The target was the probable molybdenum cofactor guanylyltransferase from Halobacteriales.

Target sequence: MNSHKSEAVRDEGMSDRDRPRVRGVVLAGGRSTRFGDADKALATFEGRPLVVRAVDAVAAATEGPPLLSVATDAQAERLGDVLGDRPVEPVRDDPSLSGPLAGLSAAVAATGAPWLFACACDMPLVSPESVEALRARITESGAPAPGDTRGERVDAVVPVVDGCDQPLHALYRRAALDDALGDLAAGDALMGLLDELSVERVAADAVDAPLAEATTNVNTRGDLAALRERDPRE

Starting nanobody, numbered sequentially along its chain: QVQLQESGGGLVQPGGSLRLSCAASGFDDDKFYFSWVRQAPGEGREWVSSIGSDESDTYYADSVKGRFTIARDNVKNTLYLLMDSLKSDDTAVYYCARVQSKVLPMSWGQGTQVTVSS

Computed backbone of the complex, before any changes:
């Protein structure tokens, strides 16, 4: 079946001039990206480092080399060794912020793309399909979608999985993100960012894409081992 | 020190063609990629195209696919952007950048102006 033709309305209505440009951002910095002393981005799943999986999936669904936020030059070197010559643009975390906010701030400074897709590197099942499903929800300026009676500009498109926002698999309008980050300080939490934005929340069952699977993250080596058992191809 | 210098910009009519060049020097590792990035007045930088160390490993923004061709000459350390079917929307300063995941910050050229106007 020619399914991409049956969805031609999106493709035909999304010419190069009309399609919002989205730059991919892979967030690799900070302590939340480690298995104890080891960088979890370097752990492998199905024969590929997690950072490579994230970069490849994000690159397939966004425009330009994904931005890769890193905490240190040493991290950039280690991740660069496994990424090889993939088109990736490393950026240093903003030292005035912490956690994922530091990487988002660095990404905002590094590109003029109107939208960013932010992806944590601990989501081994991230997929281009899950990114594309979110992209279908935006316009270049964040103007309300055609037929939308809410009247509000959309600043972020965030999946909701099992009642939890997934802000590290989400789209952000660059200008709105820049403004919101300017109002935050060191120690402010990622959820405080969402409070500053007009967020369209997307339930996992509201799209024909694997949002729940794509946003599955791993926090320990045990989590990664458990995921391998569910998919024993490795 | 990495040095990048763009050339080949100019004024051209819609539908015309240009070839941009970027001479690269000051590095001894050819496991990196080059990008062309452009910036129109009042706009942020927009990625245009990238090419990896394998010359067939090419990537294009949707806005330029089918019209632009990126190439590199690893012997001369020169990057090219062949631009066909130019439109007024292509008017910008074009920069080349060398990106190696181990090197921060990225290395940029000074830019070359492309103006598409009747």
């Amino acid at each position: 079946m020619n399914s991409h033709k049956s969805e031609a309305v999106r493709d035909e209505g999304m010419s190069d001039r009309d399609r919002p440009r989205v730059r991919g951002v892979v967030l690799a910095g900070g302590r939340s990206t480690r298995f104890g002393d080891a960088d979890k981005a370097l752990a492998t799943f199905e024969g590929r480092p997690l950072v490579v999986r994230a970069v490849d999936a994000v690159a397939a669904a966004t425009e330009g080399p994904p931005l890769l936020s890193v905490a240190t030059d040493a991290q950039a070197e280690r991740l660069g060794d496994v990424l090889g010559d993939r088109p990736v643009e490393p950026v240093r975390d903003d030292p005035s912020l912490s956690g994922p906010l530091a990487g988002l701030s660095a990404a905002v400074a590094a590109t003029g793309a109107p939208w960013l897709f932010a992806c944590a590197c601990d989501m081994p099942l991230v997929s281009p399909e899950s990114v594309e499903a979110l992209r279908a929800r935006i316009t270049e300026s964040g103007a309300p979608a055609p037929g939308d009676t809410r009247g509000e500009r959309v600043d972020a498109v965030v999946p909701v999985v099992d009642g939890c926002d997934q802000p590290l698999h989400a789209l952000y309008r660059r200008a709105a993100l820049d403004d919101a980050l300017g109002d935050l300080a060191a120690g402010d939490a990622l959820m405080g960012l969402l409070d500053e934005l007009s967020v369209e929340r997307v339930a996992a069952d509201a799209v024909d894409a694997p949002l729940a699977e794509a946003t599955t993250n791993v926090n320990t080596r045990g989590d990664l081992a458990a995921l391998r058992e569910r998919d024993p191809r490795e | 020190q990495v040095q990048l210098q763009e050339s080949g910009g100019g004024l051209v009519q819609p539908g015309g063609s240009l070839r941009l060049s970027c001479a690269a020097s000051g590095f001894d590792d050819d496991k990196f990629y080059f990008s062309w990035v452009r910036q129109a007045p009042g706009e942020g930088r927009e990625w245009v195209s990238s090419i990896g160390s394998d010359e067939s490993d090419t990537y294009y923004a949707d806005s330029v696919k089918g019209r632009f061709t990126i190439a590199r000459d690893n012997v001369k350390n020169t990057l090219y952007l062949l631009m066909d079917s130019l439109k007024s929307d292509d008017t910008a300063v074009y920069y080349c950048a060398r990106v190696q995941s181990k090197v921060l910050p990225m290395s940029w050229g000074q830019g070359t102006q492309v103006t598409v106007s009747s």

All structures, and every verdict on whether a mutation strengthened, weakened or maintained binding, were computed rather than measured.

The first step changed the binder's Tyr33 to Met in CDR1 and Val103 to Ile in CDR3. The tyrosine lay against target Pro65, Pro87 and Val88 and hydrogen-bonded to the Val88 backbone, while the valine only grazed target Pro90. The variant ranked far lower than the start. It had no reliable predicted pose, possibly for want of the aromatic ring, though the mutations were not separated.

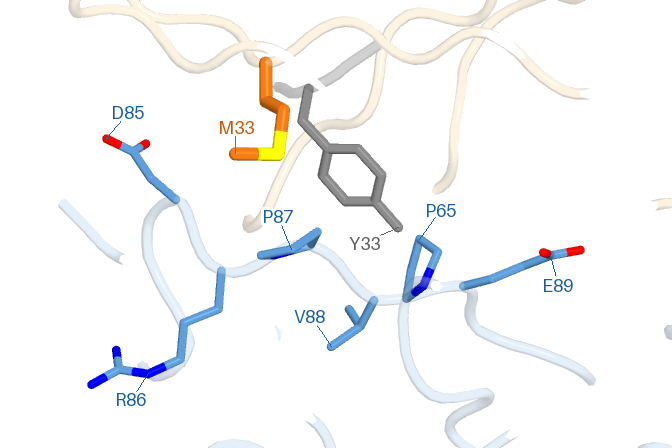
Tyr33 to Met, with the old side chain gray, the new one orange and target residues, including Pro65, Pro87 and Val88, blue. The close-ups each come from a single predicted structure, whose polar contacts are dashed; the discussion ignores those that don't recur across predictions.

Next came Asp57 to Thr in CDR2, where the aspartate had no persistent contact with the target. This design ranked far higher and became the incumbent. Thr57 rested against target His4, and binder Asp62 gained packing and a backbone hydrogen bond with target Glu63, although binder Lys102 lost its packing against target Asp81. Removing a carboxylate may have eased repulsion from an acidic target, and the new contacts may also have helped.

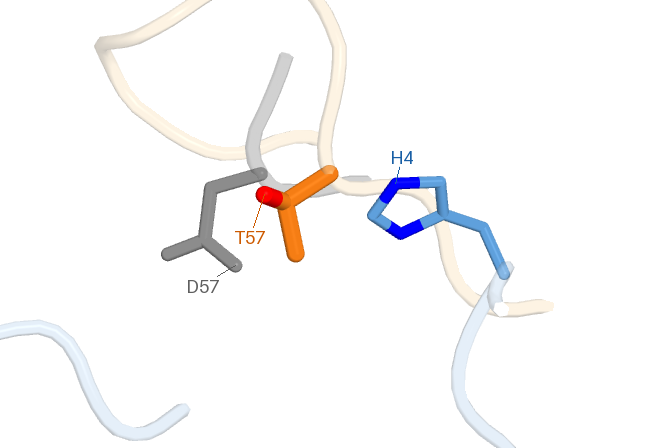
Asp57 to Thr beside target His4.

The third step tried Tyr33 to Arg. In the incumbent, the ring met target Pro87 and still hydrogen-bonded to the Val88 backbone. With arginine the design ranked far lower, and it could not be placed reliably on the target. A flexible, charged chain was probably a poor substitute for a flat ring against proline.

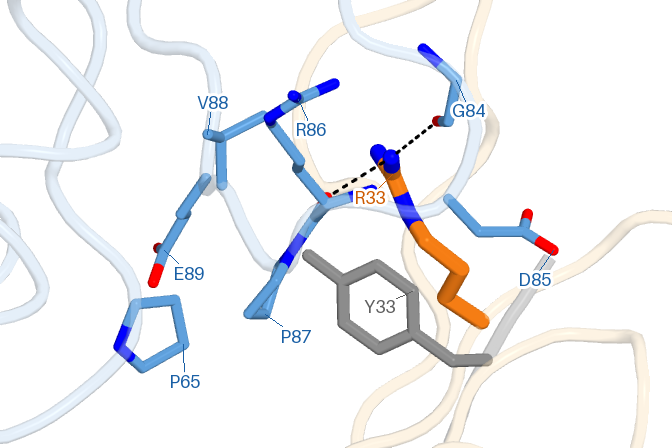
Tyr33 to Arg, with target Pro65 and the stretch from Gly84 to Glu89.

Ser53 to Met altered a CDR2 residue that just brushed target Asp85. The ranking was essentially unchanged, so the incumbent stayed. Methionine found no lasting partner, which may explain the indifference, although binder Tyr33 regained contact with target Val88.

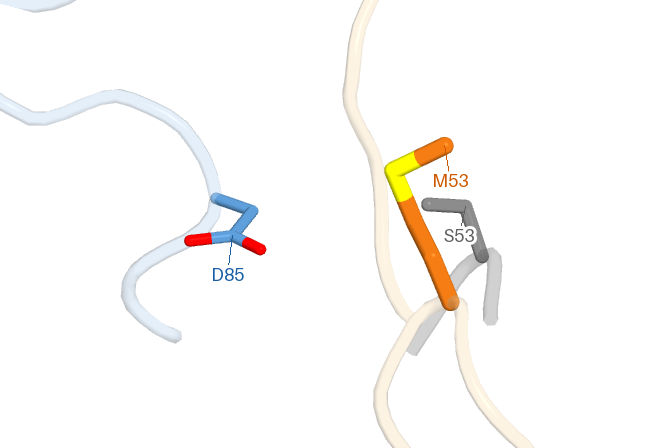
Ser53 to Met near target Asp85.

In the same loop, Ser56 to Ala removed the hydroxyl from a residue in marginal contact with target His4. The result ranked higher and was carried forward. Alanine made no stable contact and nothing changed elsewhere, so the contacts left the gain unexplained.

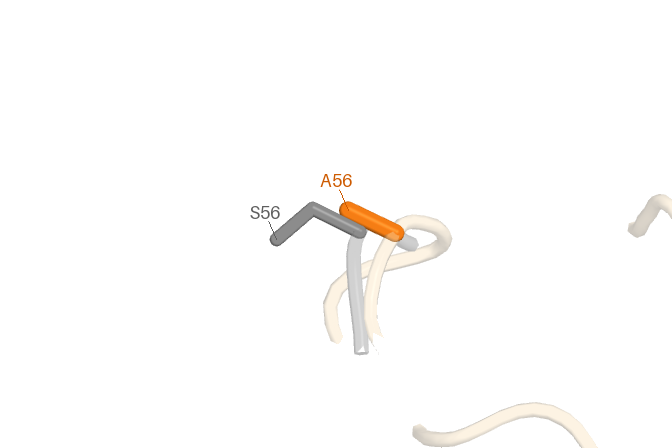
Ser56 to Ala, with no target residue near enough to draw.

The sixth step paired Val99 to Leu with Val103 to Thr in CDR3. Val99 had lightly touched target Val88 and Glu89, and Val103 target Pro90. Together they ranked far lower than the incumbent. Leu99 reached target Pro65 and Glu89, while Thr103 had no steady partner. Binder Tyr33 and Leu104 picked up target Asp85 and Arg92, respectively, but the Tyr33 hydrogen bond disappeared, as did the packing of binder Asp62 against target Glu63. Either mutation could have been responsible.

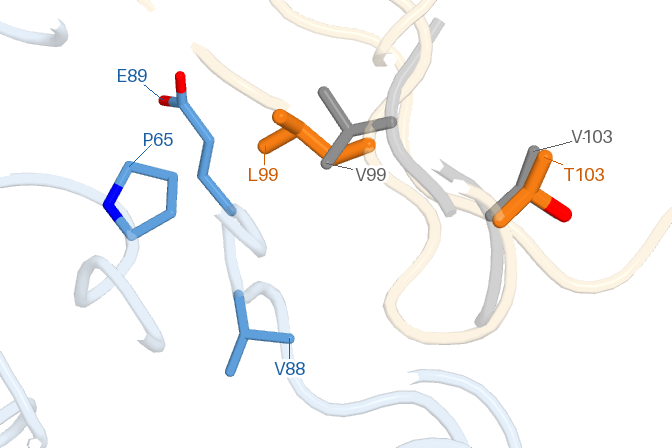
Val99 to Leu and Val103 to Thr, with target Pro65, Val88 and Glu89.

Ser53 to Lys then revisited the serine at the edge of target Asp85. It ranked far lower. Lysine formed no salt bridge or other lasting contact, so the interface offered no clear cause. Since methionine had been tolerated, charge seemed a likelier problem than length.

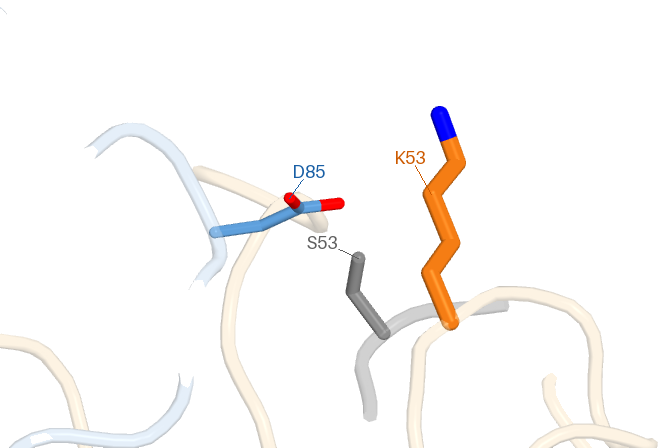
Ser53 to Lys near target Asp85.

The following step combined Ser53 to Asn with Leu104 to Tyr. The serine skimmed target Asp85, whereas the CDR3 leucine sat against target Ala76, Pro90 and Val91. This pair ranked far below the incumbent. Asn53 engaged nothing consistently, and Tyr104 lay against target Arg92 instead of the leucine's partners. Leaving that nonpolar patch was a plausible cost, though the asparagine may have contributed.

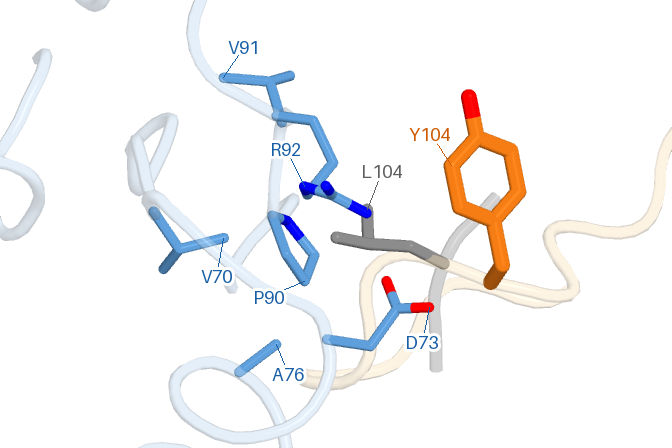
Leu104 to Tyr among target residues including Ala76, Pro90, Val91 and Arg92.

Tyr33 to Met was next combined with Val99 to Thr. By now the tyrosine leaned on target Arg86 and Pro87 and hydrogen-bonded to the Val88 backbone, while the valine grazed target Val88 and Glu89. The design ranked far lower. No dependable pose emerged, consistent with a need for the ring, although the threonine's share was unknown.

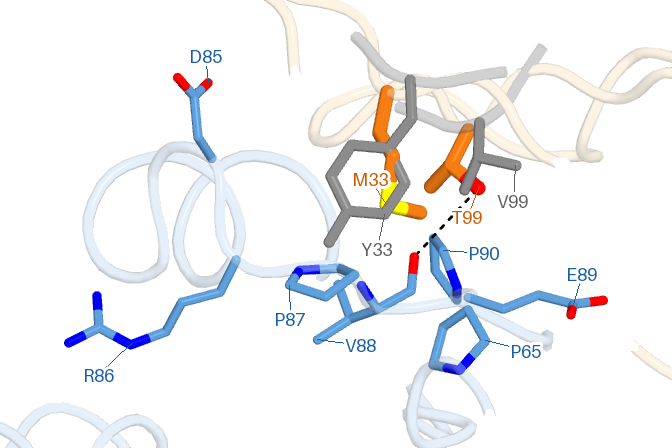
Tyr33 to Met and Val99 to Thr, with target Pro65 and Asp85 through Pro90.

The tenth step joined Tyr33 to Met with Met106 to Asn. The tyrosine had those same contacts, and Met106 in CDR3 lay along target Glu89. The ranking came out far lower, with the binding geometry unresolved. Every variant carrying Met33 had behaved this way, which cast suspicion on it without isolating it.

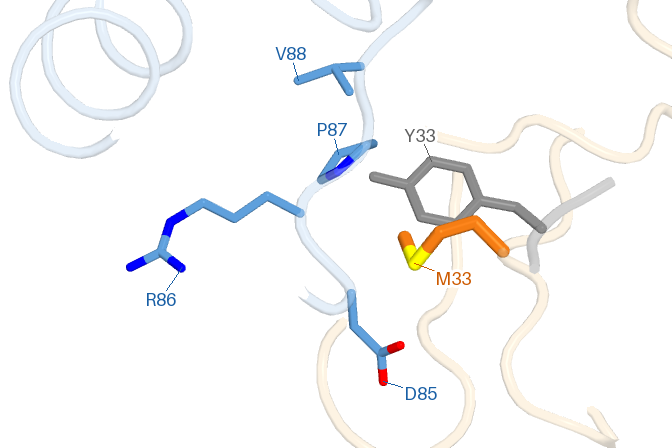
Tyr33 to Met beside target Asp85, Arg86, Pro87 and Val88.

Val99 to Leu and Gln100 to Asp changed CDR3 neighbours with only glancing contacts, the valine to target Val88 and Glu89 and the glutamine to target Pro90. The combination ranked higher and took over as incumbent. Leu99 fitted against target Pro65, Pro87, Val88 and Glu89, while Asp100 merely brushed target Val88 and Pro90. Binder Tyr33 gained packing with target Asp85, and binder Lys102 with target Asp81, but the Tyr33 hydrogen bond and the packing of binder Asp62 were lost.

The longer leucine may have filled a gap at the interface. Yet it had also been present in the much poorer sixth variant, so its companion mutation mattered and leucine alone could not take the credit.

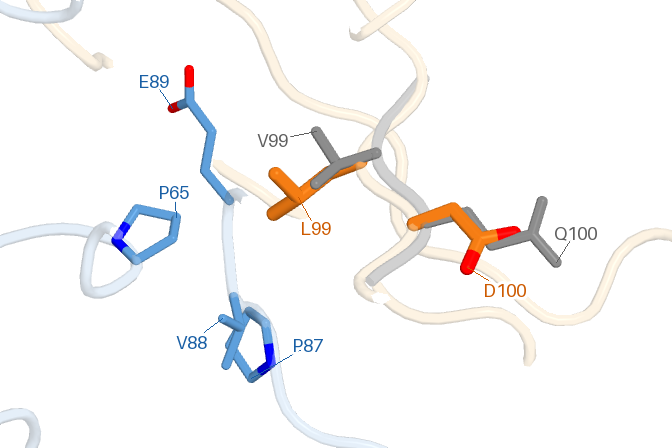
Val99 to Leu and Gln100 to Asp, with target Pro65, Pro87, Val88 and Glu89.

Leu99 to Phe enlarged the side chain now seated against target Pro65, Pro87, Val88 and Glu89. Phenylalanine ranked far lower. It kept only Pro65 and Glu89 of those partners, and binder Ser101 lost its contact with target Val88, although binder Met106 gained target Pro90. The rigid ring was probably too bulky to settle where leucine had.

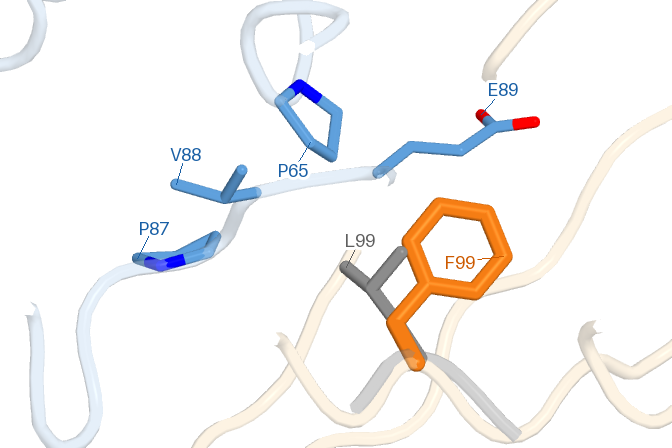
Leu99 to Phe amid target Pro65, Pro87, Val88 and Glu89.

Tyr33 to His exchanged the ring lying along target Asp85, Arg86 and Pro87. The two designs ranked about level, and tyrosine was retained. Histidine preserved that packing and hydrogen-bonded to the backbone of target Asp85, suggesting that a flat aromatic side chain mattered more than tyrosine's hydroxyl.

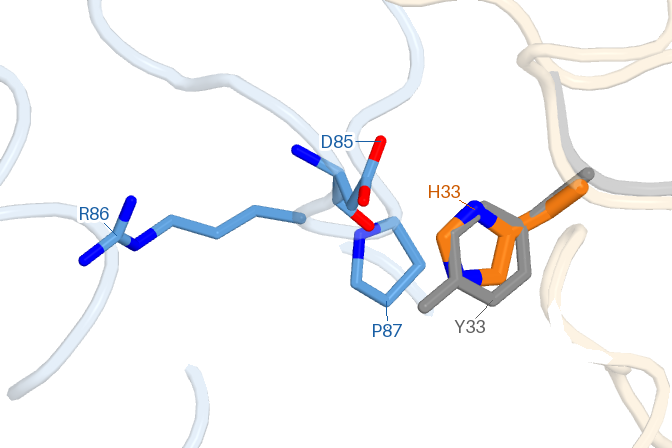
Tyr33 to His beside target Asp85, Arg86 and Pro87.

Another step brought Tyr33 to Glu together with Leu104 to Gln. The tyrosine covered target Asp85 through Pro87, and the leucine target Ala76, Pro90 and Val91. The double mutant ranked far lower and yielded no trustworthy pose. A carboxylate near target Asp85 and an amide on a nonpolar patch were both plausible liabilities.

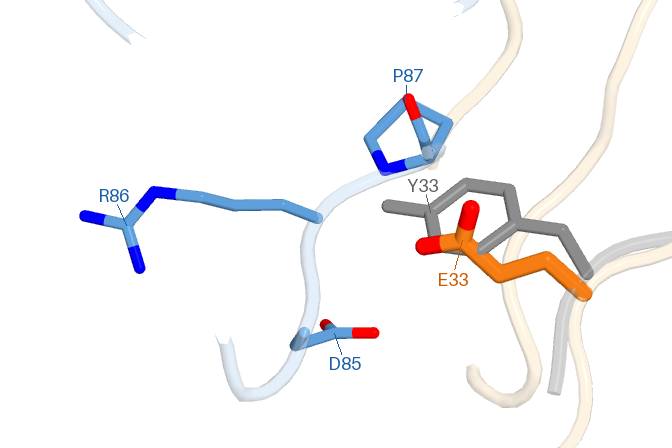
Tyr33 to Glu, superimposed on the incumbent's pose, with target Asp85, Arg86 and Pro87.

Lys102 to Thr shortened a CDR3 residue that ran along Glu77, Gly80 and Asp81 of a target helix and formed a salt bridge with Asp81. On its own, this mutation ranked far lower. Threonine still touched target Glu77 and Gly80 but no longer reached Asp81, and losing that charge pair was the likely cost. Binder Ser101 also lost target Val88, and binder Asp62 came near the like charge of target Asp16.

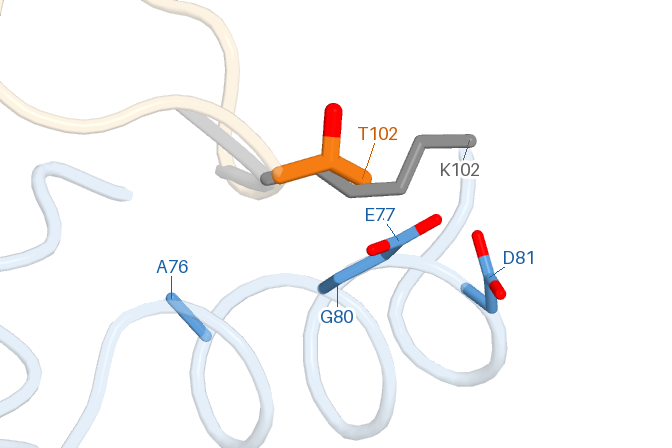
Lys102 to Thr, with target Ala76, Glu77, Gly80 and Asp81.

Lys102 to Asn was then paired with Leu104 to Phe, replacing both the salt-bridge partner of target Asp81 and the leucine on target Ala76, Pro90 and Val91. Against the incumbent, it ranked far lower. Phe104 kept the leucine's partners and added target Arg92, but Asn102 only grazed target Glu77. Binder Tyr33, Leu99 and Ser101 lost target Arg86, Pro87 and Val88, respectively. The missing salt bridge may have been enough, though phenylalanine could have added to the damage.

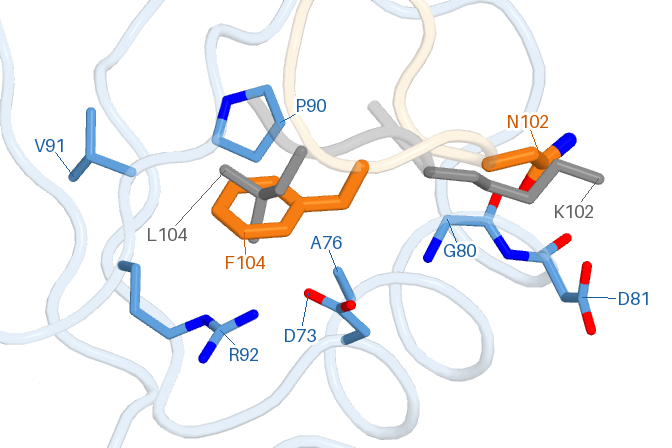
Lys102 to Asn and Leu104 to Phe, with target residues including Ala76, Asp81, Pro90 and Arg92.

The best design overall came from the eleventh step and carried Ser56 to Ala, Asp57 to Thr, Val99 to Leu and Gln100 to Asp. It ranked far higher than the start, and its interface was predicted with confidence.

Final sequence: QVQLQESGGGLVQPGGSLRLSCAASGFDDDKFYFSWVRQAPGEGREWVSSIGSDEATTYYADSVKGRFTIARDNVKNTLYLLMDSLKSDDTAVYYCARLDSKVLPMSWGQGTQVTVSS

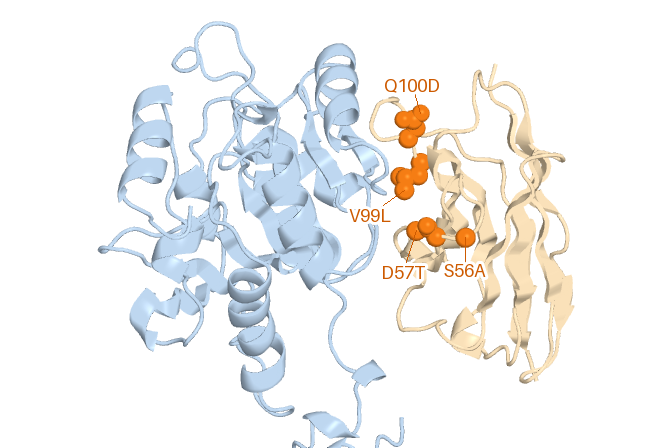
The whole final complex, with the target pale blue, the binder pale orange and side chains that differ from the start as orange spheres.

The predictions favored a binder that covered the target from Asp85 to Val91 and reached the helix bearing Asp81. On the binder, that meant a tyrosine or histidine ring at 33, leucine at 99 accompanied by aspartate at 100, and a long, positive lysine at 102. Leu104 suited the nonpolar patch around target Pro90, while Ser101 and Met106 met target Val88 and Glu89, though none of these binder positions was mutated alone. In CDR2, the small, uncharged Ala56 and Thr57 were preferred despite little direct contact.

The rest of the modelled interface was never varied. Binder Arg45 hydrogen-bonded to the target backbone at Ala109 and Gly112, and binder Trp47 covered target Glu63 through Pro65. Binder Glu46, Tyr59 and Asp62 met target Arg21, Pro87 and Glu63, respectively.

The clearest things to avoid in the binder were arginine at 33, lysine at 53, phenylalanine at 99 and threonine at 102. Other nonaromatic residues at 33, and replacements at 103, 104 or 106, were disfavored only as parts of pairs. For predicted binding, the safest course was to keep the ring and the salt bridge and to fill the nonpolar contacts without crowding them.